# An antibody Fv against a YCII-related protein, mutation by mutation

The target was a YCII-related domain-containing protein from Actinomycetota: MSKFIYIYNGPATPMDQFTEEQSAEVTAAWGAWMGKVGTAMVDGGAPFGARAAVSDDGSAAAPSELQGYTIVEAADLDAAKALADGLPFMSEGKGRFTLEIFELIDMGM

The starting binder was an antibody Fv: VH: EVQLLESGGGLVQPGGSLRLSCAASGFISGVLLQAWVRQAPGKGLEWVSLLFVLGSHPYYADSVKGRFTISRDNSKNTLFLQMNRLRVEDTAVYFCVRLSLLNSEKSVLWGRGTLVTVSS VL: DIQMTQSPSTLSASVGDRVTMTCRASQTVDNNLAWYQQKPGKAPKLLIYQASILKSGIPSRFSGSGSGTEFTLTISSLQPDDVATYYCQQMYGPPTFGLGTKVEIK

Co-folded model of the target and the binder:
Amino acid sequence: MSKFIYIYNGPATPMDQFTEEQSAEVTAAWGAWMGKVGTAMVDGGAPFGARAAVSDDGSAAAPSELQGYTIVEAADLDAAKALADGLPFMSEGKGRFTLEIFELIDMGM
Amino acid sequence: EVQLLESGGGLVQPGGSLRLSCAASGFISGVLLQAWVRQAPGKGLEWVSLLFVLGSHPYYADSVKGRFTISRDNSKNTLFLQMNRLRVEDTAVYFCVRLSLLNSEKSVLWGRGTLVTVSS
Amino acid sequence: DIQMTQSPSTLSASVGDRVTMTCRASQTVDNNLAWYQQKPGKAPKLLIYQASILKSGIPSRFSGSGSGTEFTLTISSLQPDDVATYYCQQMYGPPTFGLGTKVEIK
Repeated sequence: MSKFIYIYNGPATPMDQFTEEQSAEVTAAWGAWMGKVGTAMVDGGAPFGARAAVSDDGSAAAPSELQGYTIVEAADLDAAKALADGLPFMSEGKGRFTLEIFELIDMGM
Repeated sequence: EVQLLESGGGLVQPGGSLRLSCAASGFISGVLLQAWVRQAPGKGLEWVSLLFVLGSHPYYADSVKGRFTISRDNSKNTLFLQMNRLRVEDTAVYFCVRLSLLNSEKSVLWGRGTLVTVSS
Repeated sequence: DIQMTQSPSTLSASVGDRVTMTCRASQTVDNNLAWYQQKPGKAPKLLIYQASILKSGIPSRFSGSGSGTEFTLTISSLQPDDVATYYCQQMYGPPTFGLGTKVEIK
């Protein structure tokens, strides 16, 4: 079992843009996904707030539009990808949202 | 260690408004959702509204849709519930709730509750 | 909405008794079910999540079982500190609570 970080990439979604039907569907999808993942979810993560970018040569840089993270356990990268099926962040289906998945190398010894 | 503290409850007439606030005493890692749960005197628990942290997707119980609005101020780590057109049946203790997952363990943090009384 | 039906509504037992209460969902909730304990004047406390996982710090006399639509909370040996109301709660859909089971000592 290895740990993997999910990095959520996509535009921020303002709270006041959802219909009541959309809110109920997304709420149910979050519940189902959390239940499916179960104890494989190591850290629910956090949304990202204020951001800045600093370049090593002092040039102007813009911070990325990453929105937050979650940490899961899975047997390998393919399993970590499969575990993300049904994740509501990815539900729009129009290419605006990307989940980046990275293995966290265990350095504890 | 981290505590949630509700405020803004009180006595209000039917048709009135109240705004509840919930402040956290410190940073809470791993939070998946923030919510308001109420309990009428001598009754069970009811989820009133919730907000998933990633996606900012508000949900409302049918009994409060169109009258209550959940919101948050990330800079002050504060959750709000705006309650409009209050009814006698909205009388309850309102709990602020945060569900988190950290170190593979589910944790649910509850505030102490704030009483809202709606009566003539 | 998924309706949660708890039974019995009130349960009286002696210290040391094995106590069992049930929670039934109107449709499957898989294992996305939690049990809470609430004492008068206090906020609820999470006992069990995912139907059967005991929250750290909760006495091992508490256990949960079931999946789908039928769930059970068991206290293997009732203690005076266990006098409380117990709620089940699903989060497979928009979250809902059962009406509670009040446990008393006789």

The site spanned a target helix bearing Thr27, Trp30 and Met34, a loop around Met15, and another from Met41 to Pro47. Heavy-chain CDR-H2 lay against the helix and reached both loops, while CDR-H1 and CDR-H3 hydrogen-bonded to the second loop's backbone. The light chain touched the helix.

Numbering is sequential along each chain. All structures and outcomes here were computed, and none came from a binding experiment.

## Heavy-chain p.Leu54Met + p.Ser104Gly, light-chain p.Pro94Leu

Heavy-chain Leu54 lay against target Tyr8, Trp30 and Pro47, and Ser104 made a backbone hydrogen bond with target Val42. Light-chain Pro94 rested on target Thr27 and Ala28. This mutant was superior to the start by the score and became the best design so far.

Met54 kept leucine's partners and added target Gln67 and Gly68, perhaps because its unbranched side chain reached further. Gly104 bonded to target Met41 instead, and Leu94 covered target Ala24 and Thr27. The credit could not be divided.

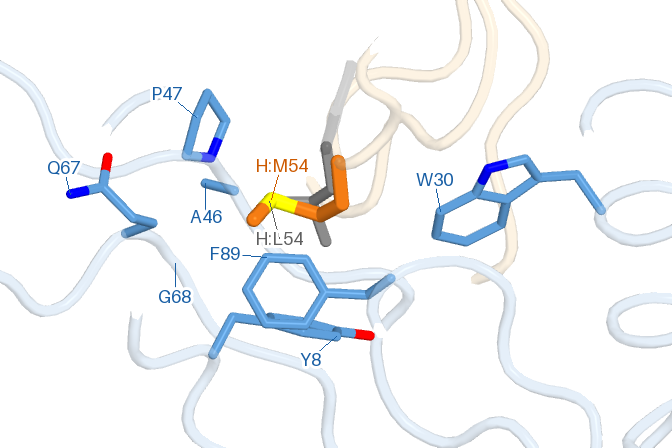
Heavy-chain p.Leu54Met near target Tyr8, Trp30, Pro47 and Gln67, with the old side chain gray, the new one orange and target residues blue. Here and below, any dashes link polar atoms that lie close in one sampled model; some don't hold up in repeat predictions, and the text doesn't count them.

## Heavy-chain p.Gly55Val + p.Tyr59Phe, light-chain p.Asn32Gly

Heavy-chain Gly55 grazed target Trp30, and Tyr59 lay on target Thr27. Light-chain Asn32 hydrogen-bonded to the backbone of target Gly31. By the score, the mutant was far inferior to the best design so far.

No binding arrangement could be predicted reliably, leaving no contacts to interpret. Crowding at position 55 or the loss of polar groups may have contributed.

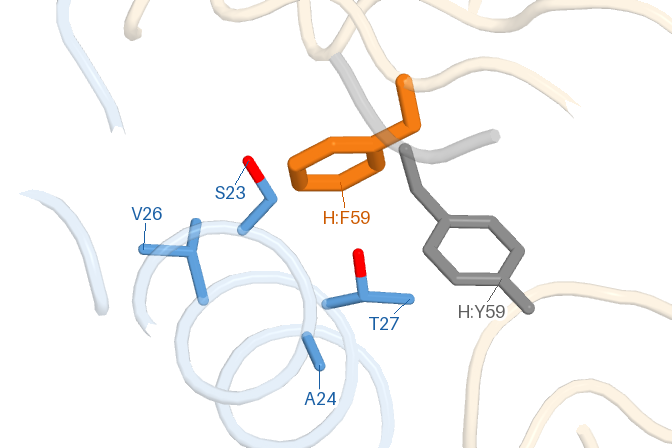
Heavy-chain p.Tyr59Phe with target Ser23, Ala24, Val26 and Thr27.

## Heavy-chain p.Ser29Ile

Ser29, in CDR-H1, only brushed target Gly45. Replacing it gave a far inferior mutant by the score.

Ile29 merely skimmed target Asp43 and Gly45, and some packing elsewhere was lost, including light-chain Met91 on target Gly31. A bulky hydrophobic group probably suited this polar stretch of loop poorly.

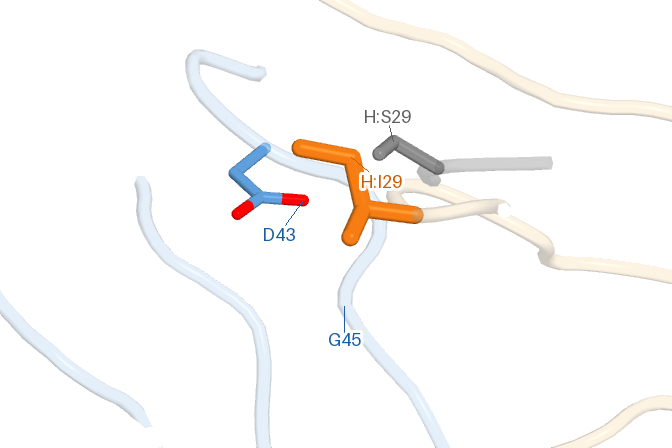
Heavy-chain p.Ser29Ile with target Asp43 and Gly45.

## Heavy-chain p.Pro58Ile

Pro58, in CDR-H2, had faint contact with target Met15, Asp16 and Ser23. The mutant proved superior by the score and was carried forward.

Ile58 packed against target Met15. Nearby, heavy-chain His57 gained a hydrogen bond to target Trp30, and Met54 exchanged target Gln67 for Gly45 and Ala46. Proline restricts the backbone and lacks an amide hydrogen, so removing it plausibly let the loop settle better.

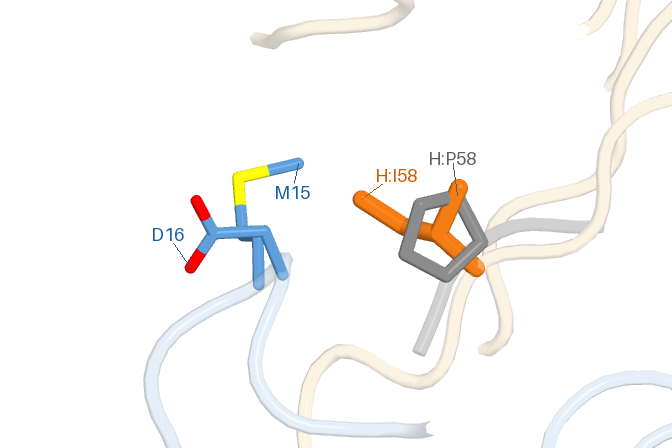
Heavy-chain p.Pro58Ile with target Met15 and Asp16.

## Light-chain p.Gly93Leu

Gly93, in CDR-L3, scarcely met target Ala28. By the score, this mutant was inferior to the best design so far.

Leu93 did pack on Ala28, so the contacts did not explain the result. A large side chain may have strained the CDR, costing more than the added packing returned.

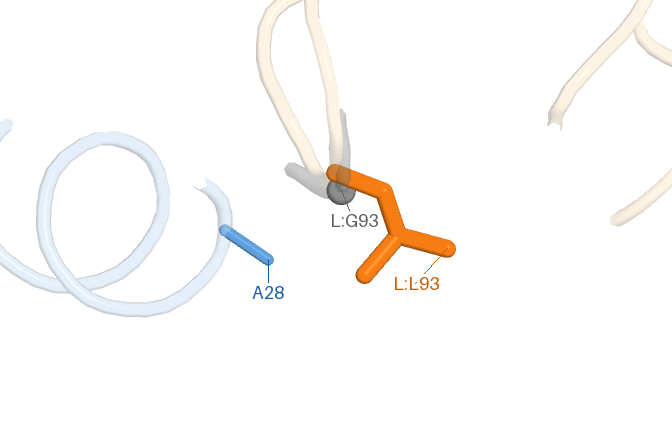
Light-chain p.Gly93Leu with target Ala28.

## Heavy-chain p.Tyr59Ile + p.Gly104Lys, light-chain p.Gly93Ser

Heavy-chain Tyr59 lay on target Ala24 and Thr27, and Gly104 made its backbone bond with target Met41. Light-chain Gly93 grazed target Ala28. The combination was superior by the score and became the best design so far.

Ile59 found a largely hydrophobic patch at target Phe18, Ser23 and Val26. Lys104 kept the backbone bond, lay along target Thr39 and formed a salt bridge with target Glu73. Ser93 stayed peripheral. In heavy-chain CDR-H1, Ser29 now hydrogen-bonded to target Asp43 and Tyr69, and Gly30 to Asp43, although Met54 lost some packing. Both hydrophobic fit and charge pairing could have helped, but neither was isolated.

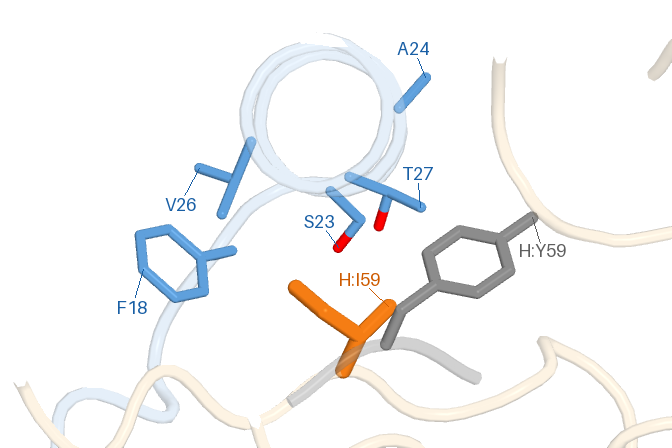
Heavy-chain p.Tyr59Ile with target Phe18, Ser23, Ala24, Val26 and Thr27.

## Heavy-chain p.Phe52Ile + p.Gly55Thr + p.Lys104Tyr

Phe52 covered target Thr27, Trp30 and Met34, while Gly55 lightly touched target Thr13, Met15, Gln67 and Phe89. Lys104 engaged target Thr39, Met41 and Glu73. The score placed this mutant as far inferior.

The binder shifted on the target. Ile52 fell short of Met34, Thr55 pressed on Trp30, and Tyr104 offered Glu73 a neutral hydrogen bond in place of the salt bridge. The CDR-H1 bonds to target Asp43 and Tyr69 disappeared. Any of these changes could have mattered.

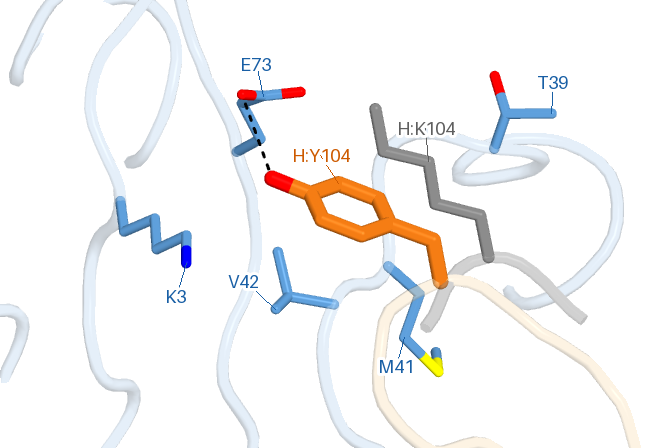
Heavy-chain p.Lys104Tyr with target Thr39, Met41, Val42 and Glu73.

## Heavy-chain p.Ser56Arg, light-chain p.Tyr92Ile + p.Leu94Gln

Heavy-chain Ser56 touched target Pro14 and made a backbone bond with target Met15. Light-chain Tyr92 skimmed target Ala28, and Leu94 covered target Ala24 and Thr27. The result was inferior by the score.

Arg56 kept the backbone bond and reached target Trp30, Phe89 and Phe97, also bonding to the Phe89 backbone. Ile92 remained marginal, and Gln94 added target Ser23. These gains left the outcome unexplained, though burying a charge among aromatic rings may have been costly.

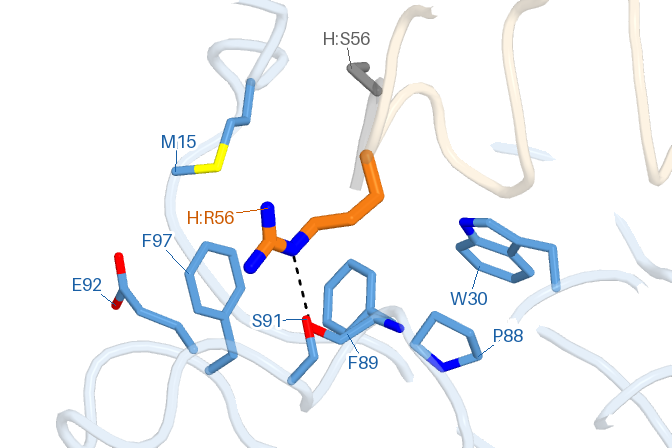
Heavy-chain p.Ser56Arg with target Met15, Trp30, Phe89 and Phe97.

## Heavy-chain p.Ile58Leu + p.Asn103Trp, light-chain p.Tyr92Met

Heavy-chain Ile58 touched target Asp16 and made a backbone bond with target Met15, as Asn103 did with target Val42. Light-chain Tyr92 brushed target Ala28. By the score, the mutant was far inferior.

Leu58 and Met92 reproduced the old contacts, but Trp103 packed on Val42 without the bond. Heavy-chain Lys104 lost its bond to target Met41, and CDR-H1 lost bonds too. The large indole ring may have disrupted the backbone pairing.

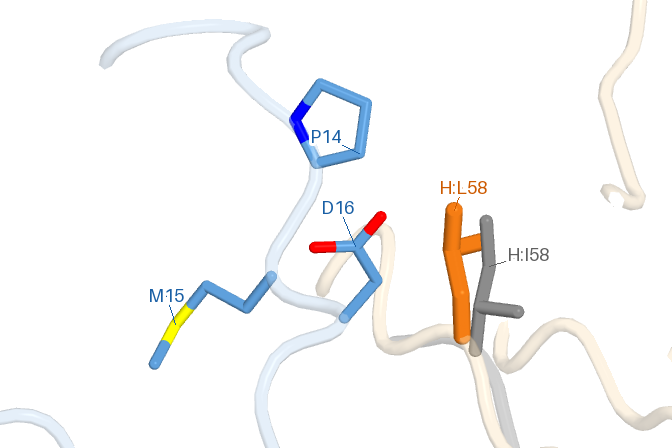
Heavy-chain p.Ile58Leu with target Pro14, Met15 and Asp16.

## Heavy-chain p.Val53Thr + p.Ser56Gly + p.Leu99Ile

Val53 rested on target Pro47, Ser56 held target Pro14 and Met15, and Leu99 grazed target Met34. These mutations produced a far inferior design by the score.

Thr53 still met Pro47, but Gly56 lost the backbone bond to Met15, and Ile99 had no lasting target contact. Glycine may have loosened CDR-H2, while threonine brought a hydroxyl to a nonpolar contact.

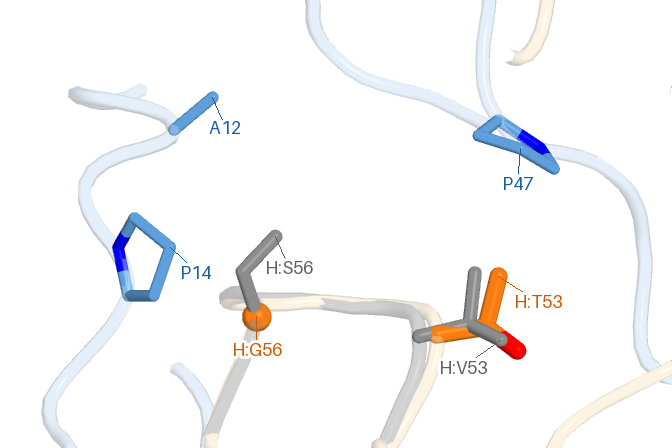
Heavy-chain p.Ser56Gly + p.Val53Thr with target Ala12, Pro14 and Pro47.

## Heavy-chain p.Gly55Thr + p.Ile58Val + p.Leu101Phe

Gly55 sat loosely near target Met15 and Phe89, and Ile58 bonded to the Met15 backbone. Leu101 covered target Met34 and Met41 and made a backbone bond with target Gly44. The mutant was far inferior by the score.

Phe101 kept leucine's contacts. Thr55 engaged target Trp30 and Phe89, while Val58 gave up the Met15 bond for one to target Ser23. CDR-H1 again lost its bonds to target Asp43 and Tyr69, suggesting that the altered CDR-H2 fit disturbed distant contacts.

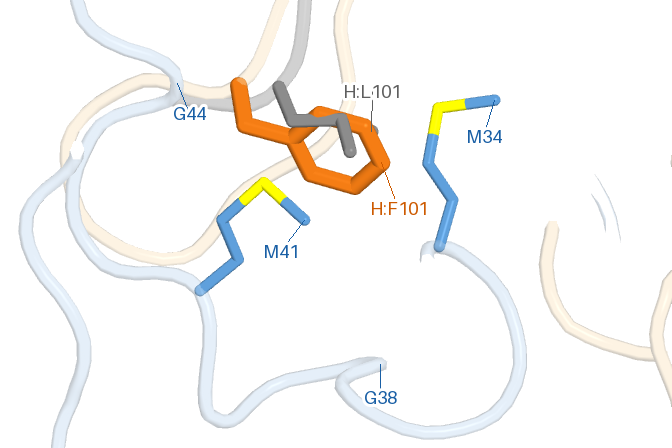
Heavy-chain p.Leu101Phe with target Met34, Gly38, Met41 and Gly44.

## Heavy-chain p.Gly55Ile, light-chain p.Tyr92Phe + p.Pro95His

All three residues had only glancing contacts: heavy-chain Gly55 around target Met15 and Phe89, light-chain Tyr92 with target Ala28, and Pro95 with target Thr27. By the score, a far inferior mutant resulted.

Ile55 packed on target Pro88 and Phe89, Phe92 reached target Ala32, and His95 made no persistent contact. The same CDR-H1 bonds vanished. Valine, threonine and isoleucine at position 55 all branch close to the backbone, which may need glycine's freedom here, but none was tested alone.

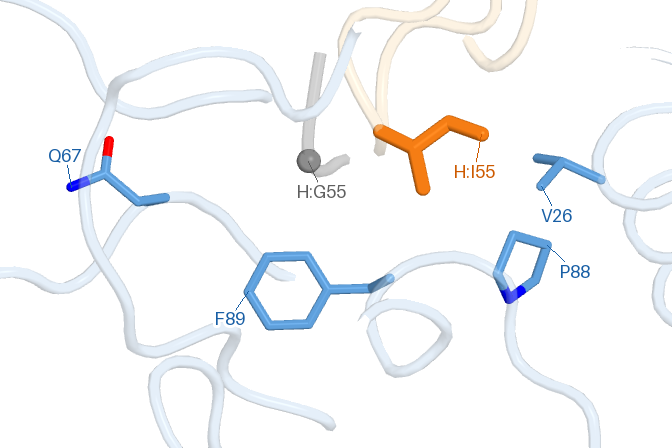
Heavy-chain p.Gly55Ile with target Val26, Gln67, Pro88 and Phe89.

## Heavy-chain p.Ser56Ile + p.Ile58Leu, light-chain p.Pro95Asn

Heavy-chain Ser56 and Ile58 both bonded to the backbone of target Met15, and light-chain Pro95 skimmed target Thr27. This mutant came out inferior by the score.

Both bonds survived, and Asn95 stayed marginal. Ile56 reached target Trp30, Phe89 and Phe97, but CDR-H1 lost its bonds to target Asp43, and heavy-chain Phe52 left target Met34. With uncharged isoleucine faring like arginine, bulk at position 56 seemed a likelier shared problem than charge.

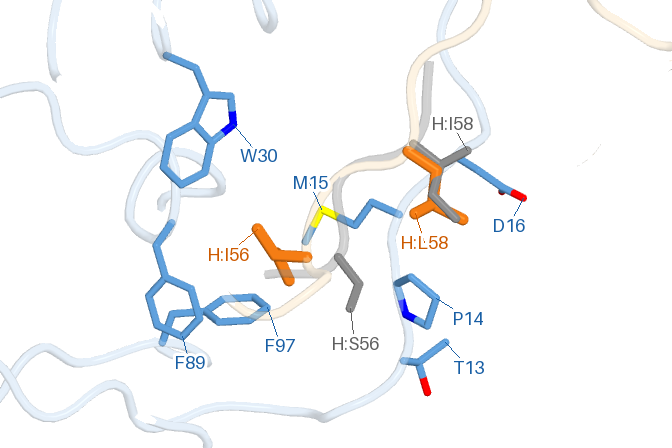
Heavy-chain p.Ser56Ile + p.Ile58Leu with target Pro14, Met15, Asp16, Trp30, Phe89 and Phe97.

## Heavy-chain p.Phe27Met + p.Ser29Arg + p.Asn103Asp

Phe27 lay on target Ala46, Ser29 hydrogen-bonded to target Asp43 and Tyr69, and Asn103 paired with the backbone of target Val42. The score marked the mutant as far inferior.

Met27 lost steady contact. Arg29 formed a salt bridge with Asp43 but no bond to Tyr69, and may, like isoleucine, have been too large. Asp103 kept its backbone bond, though its charge may have been unwelcome near Asp43.

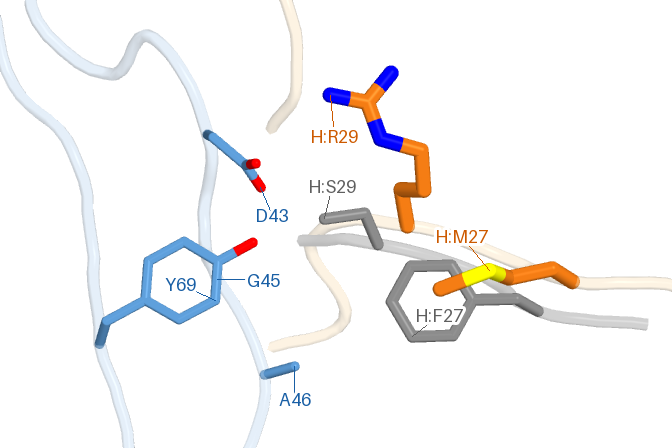
Heavy-chain p.Ser29Arg + p.Phe27Met with target Asp43, Gly45, Ala46 and Tyr69.

## Heavy-chain p.Gly30Ser

Gly30 used its backbone to hydrogen-bond with target Asp43 and Gly45. By the score, the mutant was far inferior to the best design so far.

Ser30 still bonded to both, but neighboring Ser29 lost its bonds to target Asp43 and Tyr69, and heavy-chain Leu101 left target Met34. Even a small side chain apparently upset this close approach.

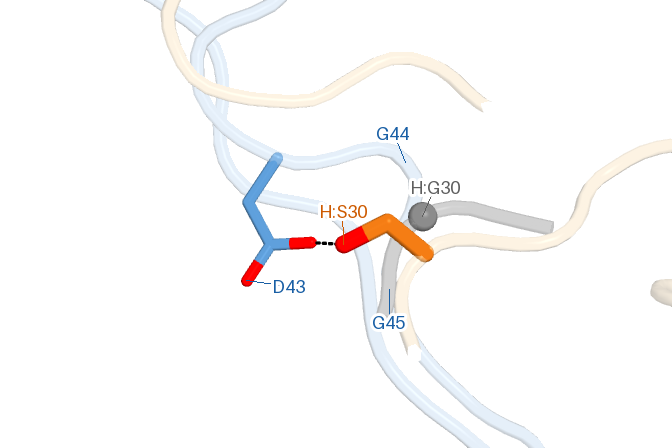
Heavy-chain p.Gly30Ser with target Asp43, Gly44 and Gly45.

## The final design

The best design overall carried heavy-chain p.Leu54Met + p.Pro58Ile + p.Tyr59Ile + p.Gly104Lys (originally Ser104) and light-chain p.Gly93Ser + p.Pro94Leu. It was far superior to the start by the score, and its interface was predicted with confidence.

Its sequence was: VH: EVQLLESGGGLVQPGGSLRLSCAASGFISGVLLQAWVRQAPGKGLEWVSLLFVMGSHIIYADSVKGRFTISRDNSKNTLFLQMNRLRVEDTAVYFCVRLSLLNKEKSVLWGRGTLVTVSS VL: DIQMTQSPSTLSASVGDRVTMTCRASQTVDNNLAWYQQKPGKAPKLLIYQASILKSGIPSRFSGSGSGTEFTLTISSLQPDDVATYYCQQMYSLPTFGLGTKVEIK

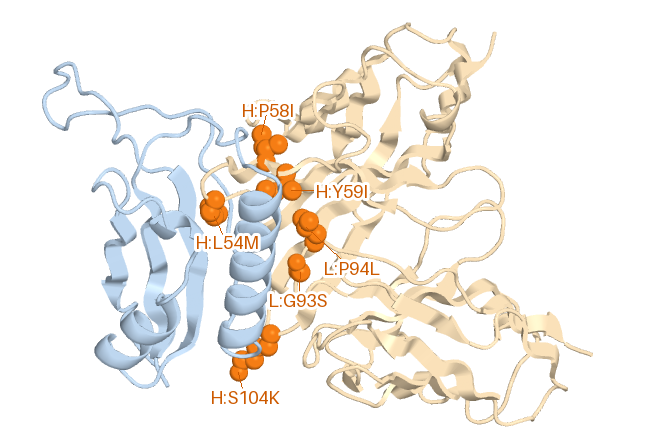
The final complex, with the target pale blue, the binder pale orange and side chains that differ from the start as orange spheres.

## What the predictions favored

Along target Met41 to Gly45, the predictions favored close hydrogen bonding from heavy-chain Ser29, Gly30, Leu101, Asn103 and Lys104. Position 29 did best small and polar, position 30 as glycine, and position 104 with a positive charge facing target Glu73.

Hydrophobic side chains suited the helix and its surroundings: heavy-chain Phe52 on target Trp30 and Met34, Met54 on Tyr8, and Ile59 on Phe18 and Val26, with light-chain Leu94 on target Ala24 and Thr27. At target Met15, the preferred arrangement was backbone bonding from heavy-chain Ser56 and Ile58, with isoleucine favored over proline.

Single mutations argued against isoleucine at heavy-chain 29, serine at heavy-chain 30 and leucine at light-chain 93. Combined mutations argued, less firmly, against replacing heavy-chain Gly55 or Ser56 or putting tryptophan at 103. Extra packing was generally a poor trade when it cost the predicted hydrogen bonds around target Asp43.